Target, a 4-vinyl reductase 4VR domain-containing protein from a Chloroflexota bacterium: MADIKKIVIERDLNPYHSFFASFFAGLGELGMLNQGSINIVAKRAADYLYSYLDAKEILPDMNAVPGDTKLEIIKNLIMYVNKILTMVGEYDLQEAGDNKVVLLIEGNTCRICPKGVGGAAVKGTLCPIPSLLEALINMIAQKDMLELITPGIEKEGSTCKAYFKVLN

Starting nanobody (VHH): QVQLVESGGGLVQAGDSLRLSCAASGRTFRIFVMGWFRQAPGKERERVASIMPRVDITDYADSVKGRFTISRDNAKRTLYLQMNTLKPEDTAVYYCAAKIRGEPWYWGQGTQVTVSS

Computed backbone of the complex, before any changes:
């Protein structure tokens, strides 16, 4: 088990980050949650979060999101969502060629990770973020704008990567 | 409904600085994005700088990055554009704009900025 005190302080966790990460870690350890099912759960959560943003009158207007390129627009939209949800500390969105983009997350800044924060001792990845963002952004855009290519997240050292095809 | 009134334009020399202001009134709490746009003679209106007020995320056109800064004073409901190191190609009418989801863009009347060589 990672040093929980250090993680809470260094990643600036609030109680809901801690609850989310530990709750999903518990489900993962019970065998009730894996990368496939967390993708489905994340899409369900995106549906509620869309309604939350709408109810709070802070739902983005896709046609007014700033940016001169599609990459810039998607990056600004992800930044908008993360300023509200505070899921990760350091991340970037880059072109990955051929109408693809890659979301790069510095994994030691992730606040909701069932494995890295919640301590889940399960094989493989258990990350809700790529599917959550895919579903939420597509609902905000009112069309399929992003399509997650990777089954979830890919780890390379401390970096977590998710690849999307940019549609339209 | 939202009303926007710009001020601060004028004639300046290349290399000078100028600060534009935009006073916003009405239902400003619903604004998703505010920004500055400009239109030079014979050209289409183009975005200069934007801010998403709720999350304080800013974005700039490449031609002004590092020279212009967008900012807000929430207490005064005022949007600013600080324009440093002005160039003749910055000459344009500058417009303050605001967007509420589901409504057309709201525009100010514009303020002329002229940068002489």
């Amino acid at each position: 088990m990672a040093d929980i005190k250090k993680i809470v302080i260094e990643r600036d966790l609030n109680p809901y980050h801690s609850f989310f990460a530990s709750f999903f870690a518990g489900l993962g350890e019970l065998g009730m949650l894996n990368q496939g099912s967390i993708n489905i759960v994340a899409k369900r959560a995106a549906d509620y979060l869309y309604s939350y943003l709408d109810a709070k009158e802070i739902l983005p207007d896709m046609n007014a999101v700033p940016g001169d390129t599609k990459l810039e627009i998607i990056k600004n939209l992800i930044m908008y969502v993360n300023k509200i949800l505070t899921m990760v500390g350091e991340y970037d969105l880059q072109e990955a060629g051929d109408n693809k983009v890659v979301l790069l997350i510095e994994g030691n800044t992730c606040r909701i990770c069932p494995k890295g924060v919640g301590g889940a001792a399960v094989k493989g990845t258990l990350c809700p973020i790529p599917s959550l963002l895919e579903a939420l952004i597509n609902m905000i855009a009112q069309k399929d704008m992003l399509e997650l290519i990777t089954p979830g997240i890919e780890k390379e050292g401390s970096t977590c990567k998710a690849y999307f095809k940019v549609l339209n | 409904q939202v009303q926007l009134v710009e001020s601060g334009g004028g004639l300046v020399q290349a290399g000078d600085s100028l600060r534009l202001s935009c006073a916003a009134s009405g239902r400003t709490f619903r604004i998703f994005v505010m920004g500055w746009f400009r239109q030079a003679p014979g050209k289409e209106r183009e975005r200069v700088a934007s801010i998403m007020p709720r999350v304080d995320i800013t974005d700039y056109a490449d031609s002004v990055k590092g020279r212009f800064t967008i900012s807000r004073d929430n207490a005064k409901r005022t949007l600013y554009l600080q324009m440093n190191t002005l160039k003749p190609e910055d000459t344009a009418v500058y417009y303050c704009a605001a967007k509420i989801r589901g409504e057309p863009w709201y525009w100010g009347q514009g303020t002329q900025v002229t940068v002489s060589s």

The site is a target loop running from Glu57 to Asp68, together with neighbouring helical surface. The loop offers acidic side chains at Glu57, Asp61 and Asp68, interspersed with nonpolar residues such as Pro60, Ala64, Val65 and Pro66. The helical part includes Glu72, Asn76, Met79, Tyr80 and Lys83. The nanobody meets this surface with all three CDRs and a little framework.

Numbering is sequential along each chain and follows no antibody scheme. Each variant is compared with its parent, the best design so far. Every structure and binding outcome here is computed, and nothing has been measured.

## Variant 1: position 32

The CDR1 swap p.Phe32Arg ranks far worse than the starting design. In the parent, the binder's Phe32 lies against target Pro60, Asp61, Ala64, Val65 and Tyr80. With arginine there is no reliable pose, so new contacts cannot be assigned. The likely cost is trading an aromatic ring for a charge in a mostly nonpolar patch, even with Asp61 nearby.

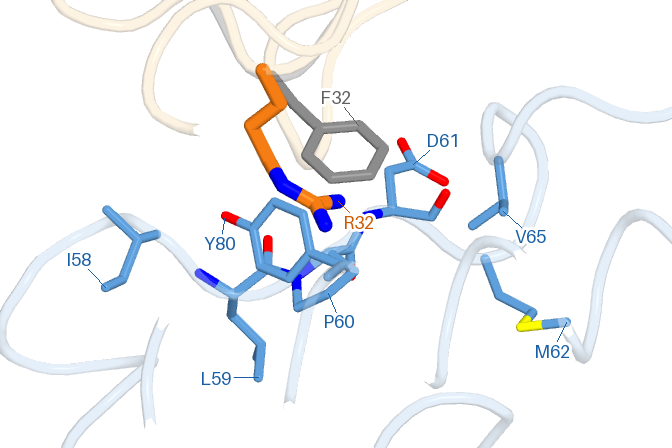
The p.Phe32Arg swap laid onto the parent's pose, with the old side chain gray, the new one orange, and target residues including Pro60, Asp61 and Tyr80 blue. The close-ups each come from a single predicted structure, whose polar contacts are dashed; the text follows the consensus of the predictions, so the two can differ.

## Variant 2: positions 30 and 32

Together, p.Arg30Pro + p.Phe32Tyr are predicted to be very harmful, and the nanobody's placement becomes uncertain. Proline cannot make Arg30's salt bridge to target Glu57 and restricts the CDR1 backbone. Tyrosine keeps the ring at 32 but adds a hydroxyl that may be hard to accommodate. Either could be responsible.

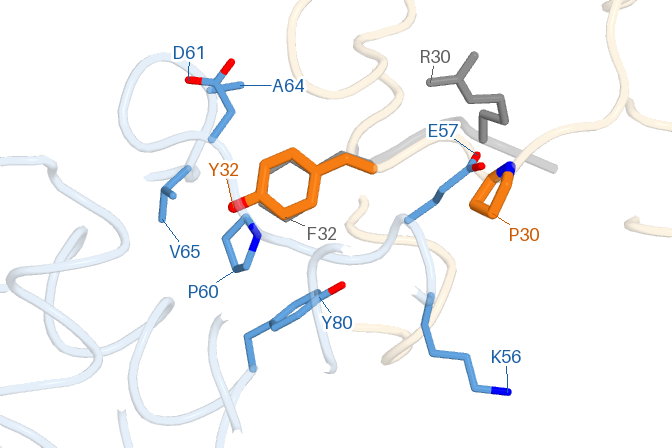
The p.Arg30Pro + p.Phe32Tyr swaps beside target Glu57, Pro60 and Tyr80.

## Variant 3: positions 101 and 102

With p.Arg101Leu + p.Gly102Ala in CDR3, predicted affinity is much lower. The parent's Arg101 rests on target Leu59 and Asp61 and hydrogen-bonds to the Pro60 backbone, while Gly102 only grazes Asp61. No dependable pose remains. A leucine side chain cannot donate that hydrogen bond, and alanine may limit a turn that glycine allows.

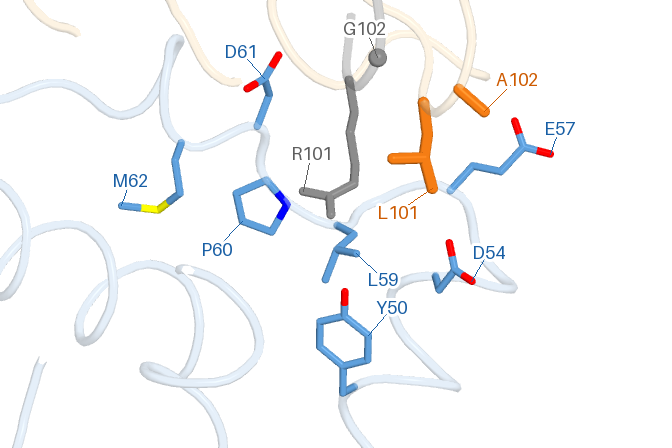
The p.Arg101Leu + p.Gly102Ala swaps near target Leu59, Pro60 and Asp61.

## Variant 4: positions 54 and 101

The nanobody carrying p.Arg54Val + p.Arg101Trp is expected to be a far weaker binder. Valine shortens the CDR2 side chain that reaches target Ile58, and tryptophan puts a rigid, neutral ring where arginine follows target Leu59 to Asp61. The complex is too uncertain to show which change matters more.

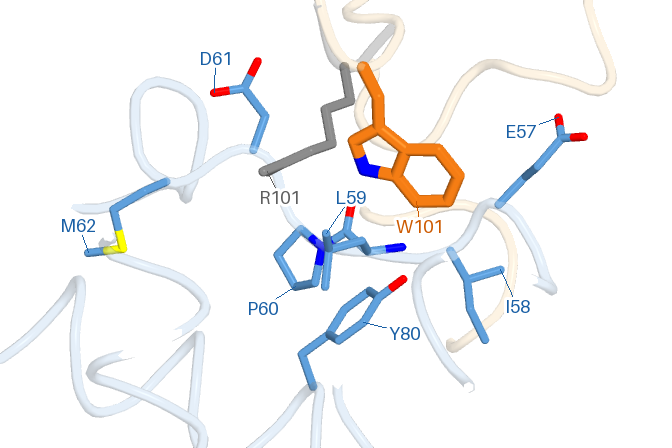
The p.Arg101Trp swap overlaid on the parent's pose, with target Leu59, Pro60 and Asp61.

## Variant 5: positions 57 and 100

The pair p.Ile57Asn + p.Ile100Gln ranks much worse and yields no trustworthy pose. In CDR2, the parent's Ile57 sits against target Met79, Tyr80 and Lys83, whereas Ile100 in CDR3 hardly reaches Asp61. Lost nonpolar packing on the helix is the more obvious explanation, although an effect on CDR3 shape is also possible.

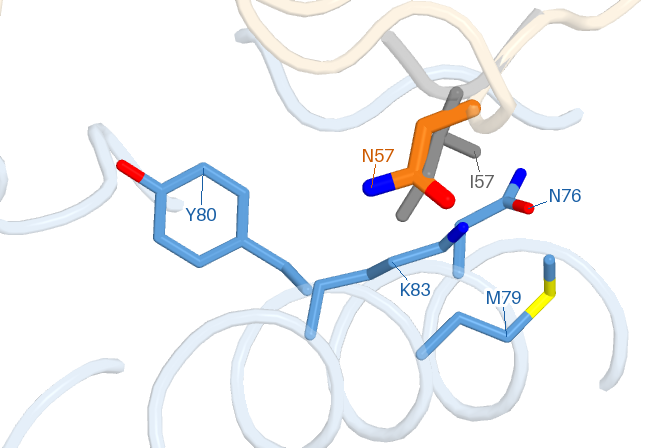
The p.Ile57Asn swap placed on the parent's pose, facing target Met79, Tyr80 and Lys83.

## Variant 6: positions 32 and 101

Predicted affinity falls sharply with p.Phe32Ile + p.Arg101Gly. Both original side chains meet the target around Pro60 and Asp61, and without them the binding mode is unresolved. Isoleucine is hydrophobic but lacks a flat aromatic face, while glycine removes the side chain at 101 entirely. The two losses may compound each other.

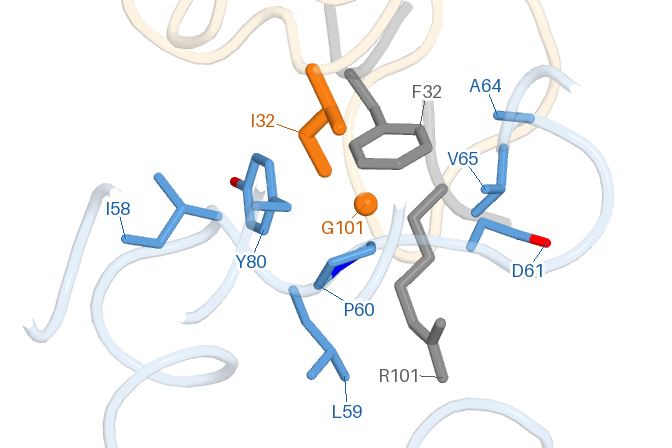
The p.Phe32Ile + p.Arg101Gly swaps around target Pro60, Asp61 and Tyr80.

## Variant 7: positions 32 and 59

Combining p.Phe32Met + p.Asp59Ile is predicted to be strongly harmful. The parent's Asp59, in CDR2, touches target Pro66 and hydrogen-bonds to Asn76, but lies near the like charge of Glu72. Isoleucine removes both the charge and the hydrogen-bonding group, while methionine replaces the ring at 32 with a flexible chain. With no credible pose, any benefit from charge relief is hidden.

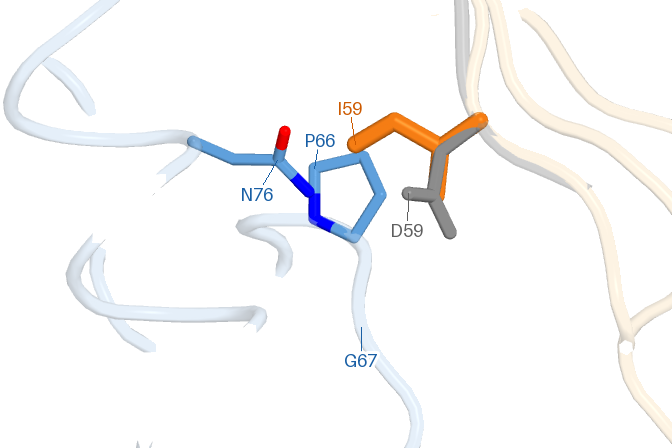
The p.Asp59Ile swap superimposed on the parent's pose near target Pro66, Gly67 and Asn76.

## Variant 8: positions 32 and 57

The swaps p.Phe32Met + p.Ile57Leu rank far worse. Both keep nonpolar character at binder positions that flank target Tyr80, yet the nanobody can no longer be placed with confidence. This suggests that shape matters as well as hydrophobicity at one or both positions.

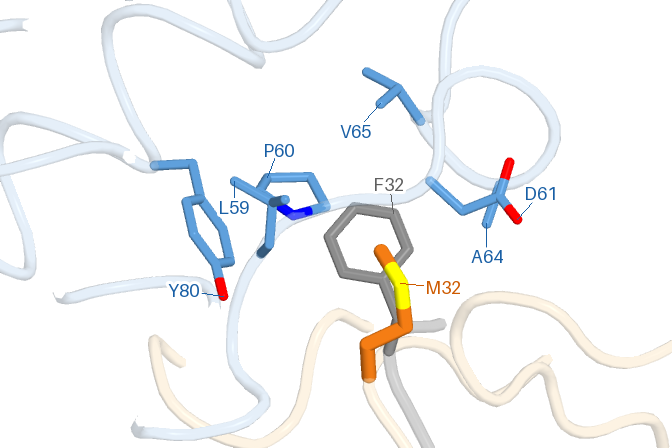
The p.Phe32Met swap among target Pro60, Val65 and Tyr80.

## Variant 9: position 99

On its own, p.Lys99Thr gives much lower predicted affinity. The parent's Lys99, in CDR3, forms a salt bridge with target Asp61 and leans on Ala64. Threonine is short and neutral, and the modelled complex becomes unreliable. The effect belongs to this single position, most plausibly through loss of the charge pair.

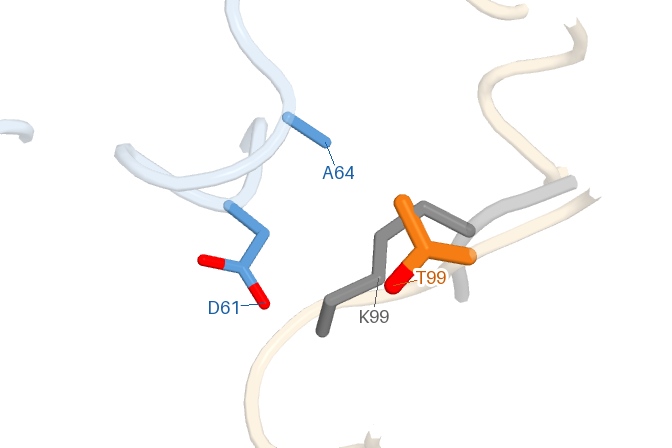
The p.Lys99Thr swap opposite target Asp61 and Ala64.

## Variant 10: positions 32 and 101

A far weaker binder is expected from p.Phe32Gly + p.Arg101Glu, and no convincing pose emerges. Glycine vacates the space between the target loop and Tyr80. Glutamate gives up the hydrogen bond to the target's Pro60 backbone and would bring negative charge toward Asp61. Both look unfavourable, but their shares cannot be separated.

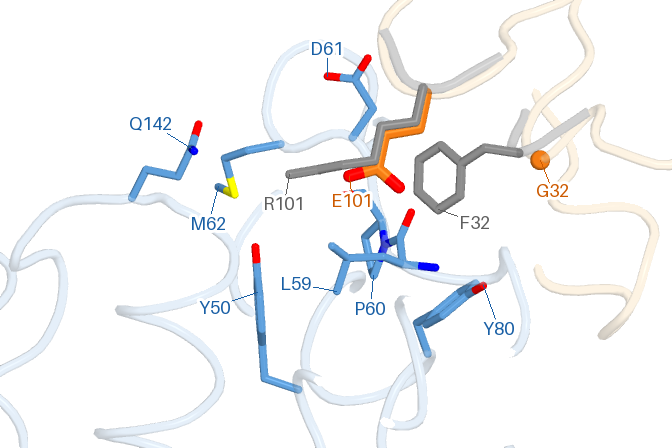
The p.Phe32Gly + p.Arg101Glu swaps laid onto the parent's pose, with target Pro60, Asp61 and Tyr80.

## Variant 11: positions 32 and 105

With p.Phe32Trp + p.Trp105Leu, the design ranks much worse and its docking is uncertain. The parent's Phe32 and its CDR3 residue Trp105 both contact target Ala64. The larger ring at 32 may crowd the loop, while the smaller leucine at 105 may leave Ala64 less covered.

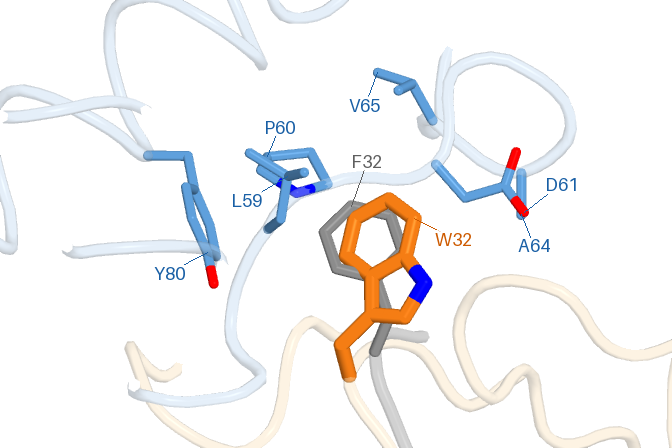
The p.Phe32Trp swap next to target Pro60, Ala64 and Tyr80.

## Variant 12: position 31

The swap p.Ile31Leu is predicted to be helpful, and this variant becomes the parent. Neither isoleucine nor leucine makes a persistent target contact at this CDR1 position, so the contacts do not explain the gain. An indirect effect on the loop carrying the binder's Arg30 and Phe32 is conceivable.

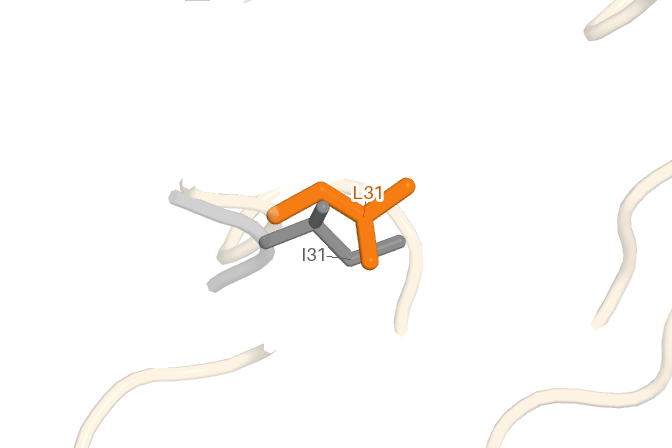
The p.Ile31Leu swap, with no target residue near enough to draw.

## Variant 13: positions 29 and 54

Adding p.Phe29Asp + p.Arg54Ile ranks better, and both swaps pass into the new parent alongside Leu31. Position 29 in CDR1 has no stable contact with the target before or after. Ile54 rests on target Ile58, as arginine does, while the binder's Arg101 loses its hydrogen bond to the Pro60 backbone. These contacts offer no clear reason for the improvement, and neither swap can be credited alone.

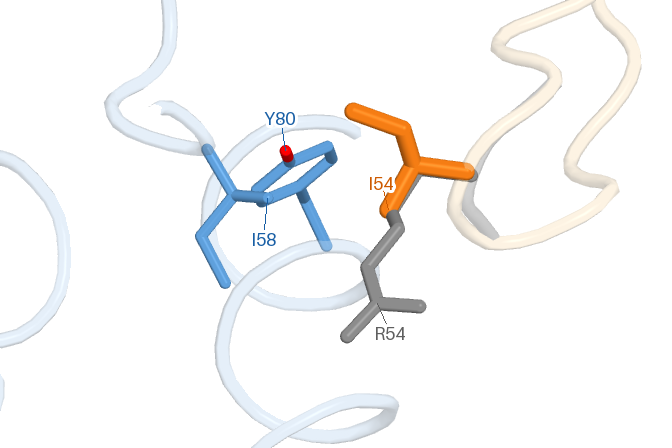
The p.Arg54Ile swap beside target Ile58 and Tyr80.

## Variant 14: positions 32 and 102

Predicted affinity is far lower for p.Phe32Tyr + p.Gly102Ala, which has no well-defined pose. The swaps add a hydroxyl to the ring between the target loop and Tyr80, and a methyl group near target Asp61. Each also appears in an earlier, poorly ranked pair. Limited room could explain this, but neither is tested alone.

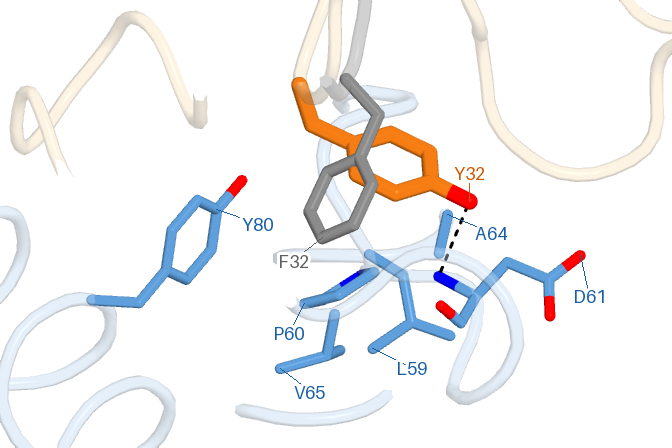
The p.Phe32Tyr swap with target Pro60, Asp61, Val65 and Tyr80.

## Variant 15: positions 54 and 59

The design with p.Ile54Arg + p.Asp59Ser is expected to be a stronger binder and becomes the parent, keeping Asp29 and Leu31. The restored Arg54 still contacts target Ile58. Ser59 only brushes target Pro66, Gly67 and Asn76, giving up aspartate's hydrogen bond to Asn76 but also removing a negative charge near Glu72.

Elsewhere in the binder, Val33 gains contact with Pro66, Arg101 recovers its bond to the Pro60 backbone, and Val55 leaves Ile84. Relief of repulsion and closer seating on the target loop are plausible reasons, though the gain belongs to the pair. Isoleucine at 59 also removes the charge and fares badly in variant 7, where it is bulkier and accompanies the loss of Phe32.

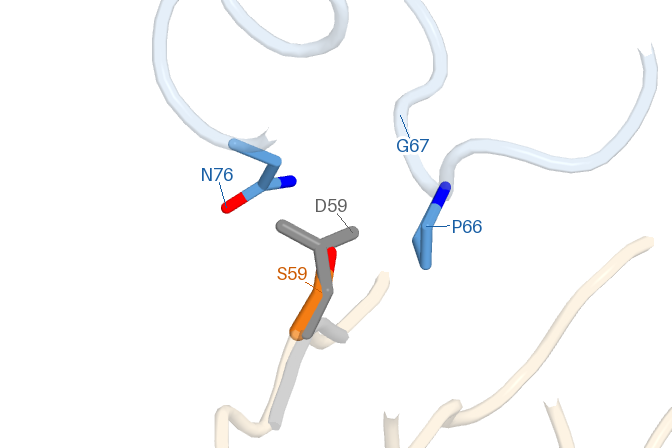
The p.Asp59Ser swap near target Pro66, Gly67 and Asn76.

## Variant 16: positions 57 and 101

The combination p.Ile57Glu + p.Arg101His is predicted to be very harmful. Glu57 of the binder keeps contact with target Met79 but loses Lys83, despite their opposite charges. His101 abandons arginine's contacts with Asp61 and the Pro60 backbone. It instead lies against target Glu57, Ile58 and Tyr80, hydrogen-bonding to Tyr80 and the Leu59 backbone.

The binder's Arg30 and Lys99 gain packing on target Glu57 and Asp61, respectively, but Phe32 loses Asp61, Val33 loses Ala64 and Met52 loses Tyr80. The new interactions apparently fail to make up for the lost packing and the more negative charge presented to an acidic site.

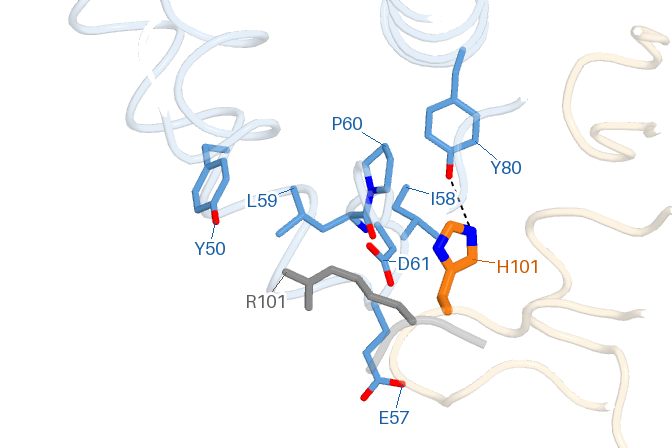
The p.Arg101His swap among target Glu57, Ile58, Leu59 and Tyr80.

## Variant 17: positions 50 and 54

In CDR2, p.Ser50Gly + p.Arg54Ile ranks worse than the parent. Glycine loses serine's contact with target Pro66, while Ile54 stays on Ile58. The binder's Val55 regains target Ile84, and Arg101 again loses its bond to the Pro60 backbone. Since Ile54 is also part of the improved variant 13, uncovering Pro66 is a reasonable suspect, although the pair does not prove it.

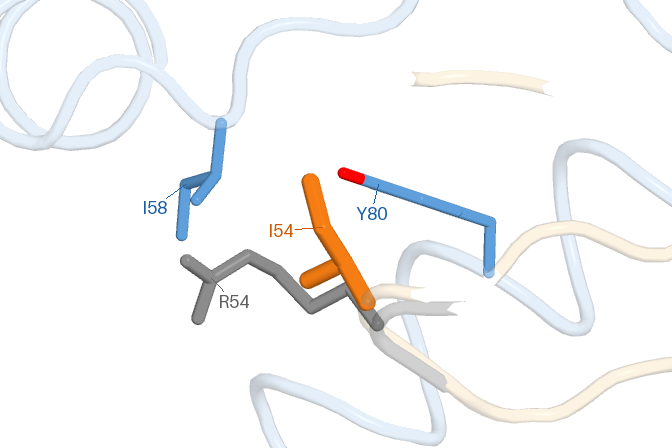
The p.Arg54Ile swap facing target Ile58 and Tyr80.

## Variant 18: positions 52 and 54

Predicted affinity is lower with p.Met52Ile + p.Arg54Ile, so the parent stands. Ile52 retains target Pro66 and Tyr80 but lacks methionine's reach to Asn76. The binder's Ile54 keeps Ile58 and, like Ile57, picks up Tyr80, while the Gly102 backbone gains a hydrogen bond to Asp61. Against this, Val33 loses Pro66 and Arg101 loses its Pro60 bond. Extra packing on Tyr80 seems not to repay these losses.

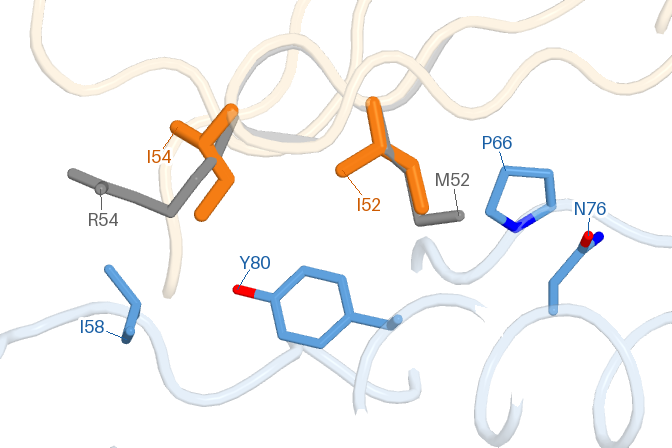
The p.Met52Ile + p.Arg54Ile swaps with target Ile58, Pro66, Asn76 and Tyr80.

## The resulting design

The best design overall is variant 15: QVQLVESGGGLVQAGDSLRLSCAASGRTDRLFVMGWFRQAPGKERERVASIMPRVDITSYADSVKGRFTISRDNAKRTLYLQMNTLKPEDTAVYYCAAKIRGEPWYWGQGTQVTVSS

It carries p.Phe29Asp + p.Ile31Leu + p.Asp59Ser, with position 54 back to its original arginine. It ranks far better than the start, and its interface is predicted with confidence.

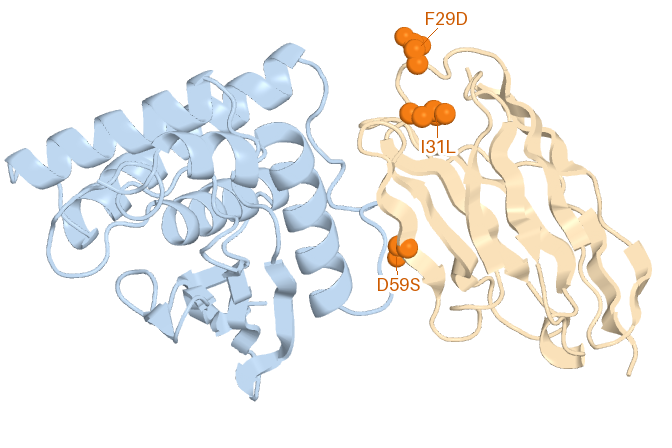
The whole final complex, with the target pale blue, the binder pale orange, and side chains that differ from the start as orange spheres.

## What this target wants

The predictions favor a binder that meets the target's acidic loop with long, positive side chains. Arg30 pairs with target Glu57, framework Arg47 with Asp68 and Lys99 with Asp61, while Arg101 reaches the Pro60 backbone. They also favor phenylalanine at 32, fitted between the loop and target Tyr80. Single swaps support Phe32 and Lys99 directly, whereas the evidence for Arg30 and Arg101 comes from pairs, and Arg47 is untested.

Around this core, the favored binder covers target Ala64 and Pro66 with Val33, Ser50, Met52 and Trp105, and sets nonpolar Val55 and Ile57 against the helix. Position 54 reaches target Ile58 as either arginine or isoleucine, though every modelled isoleucine version lacks the hydrogen bond from Arg101 to Pro60. A small, neutral serine appears to suit position 59 near target Glu72. Leu31 helps the ranking without steady contact, and Asp29 is retained with its own contribution unknown.

The predictions argue against replacing the binder's Phe32, even with another aromatic residue, and against removing the charges at 99 or 101, making 57 polar, or trimming the side chains over target Pro66. Most of these cautions rest on paired swaps, so the firmest are to keep the ring at 32 and the lysine at 99.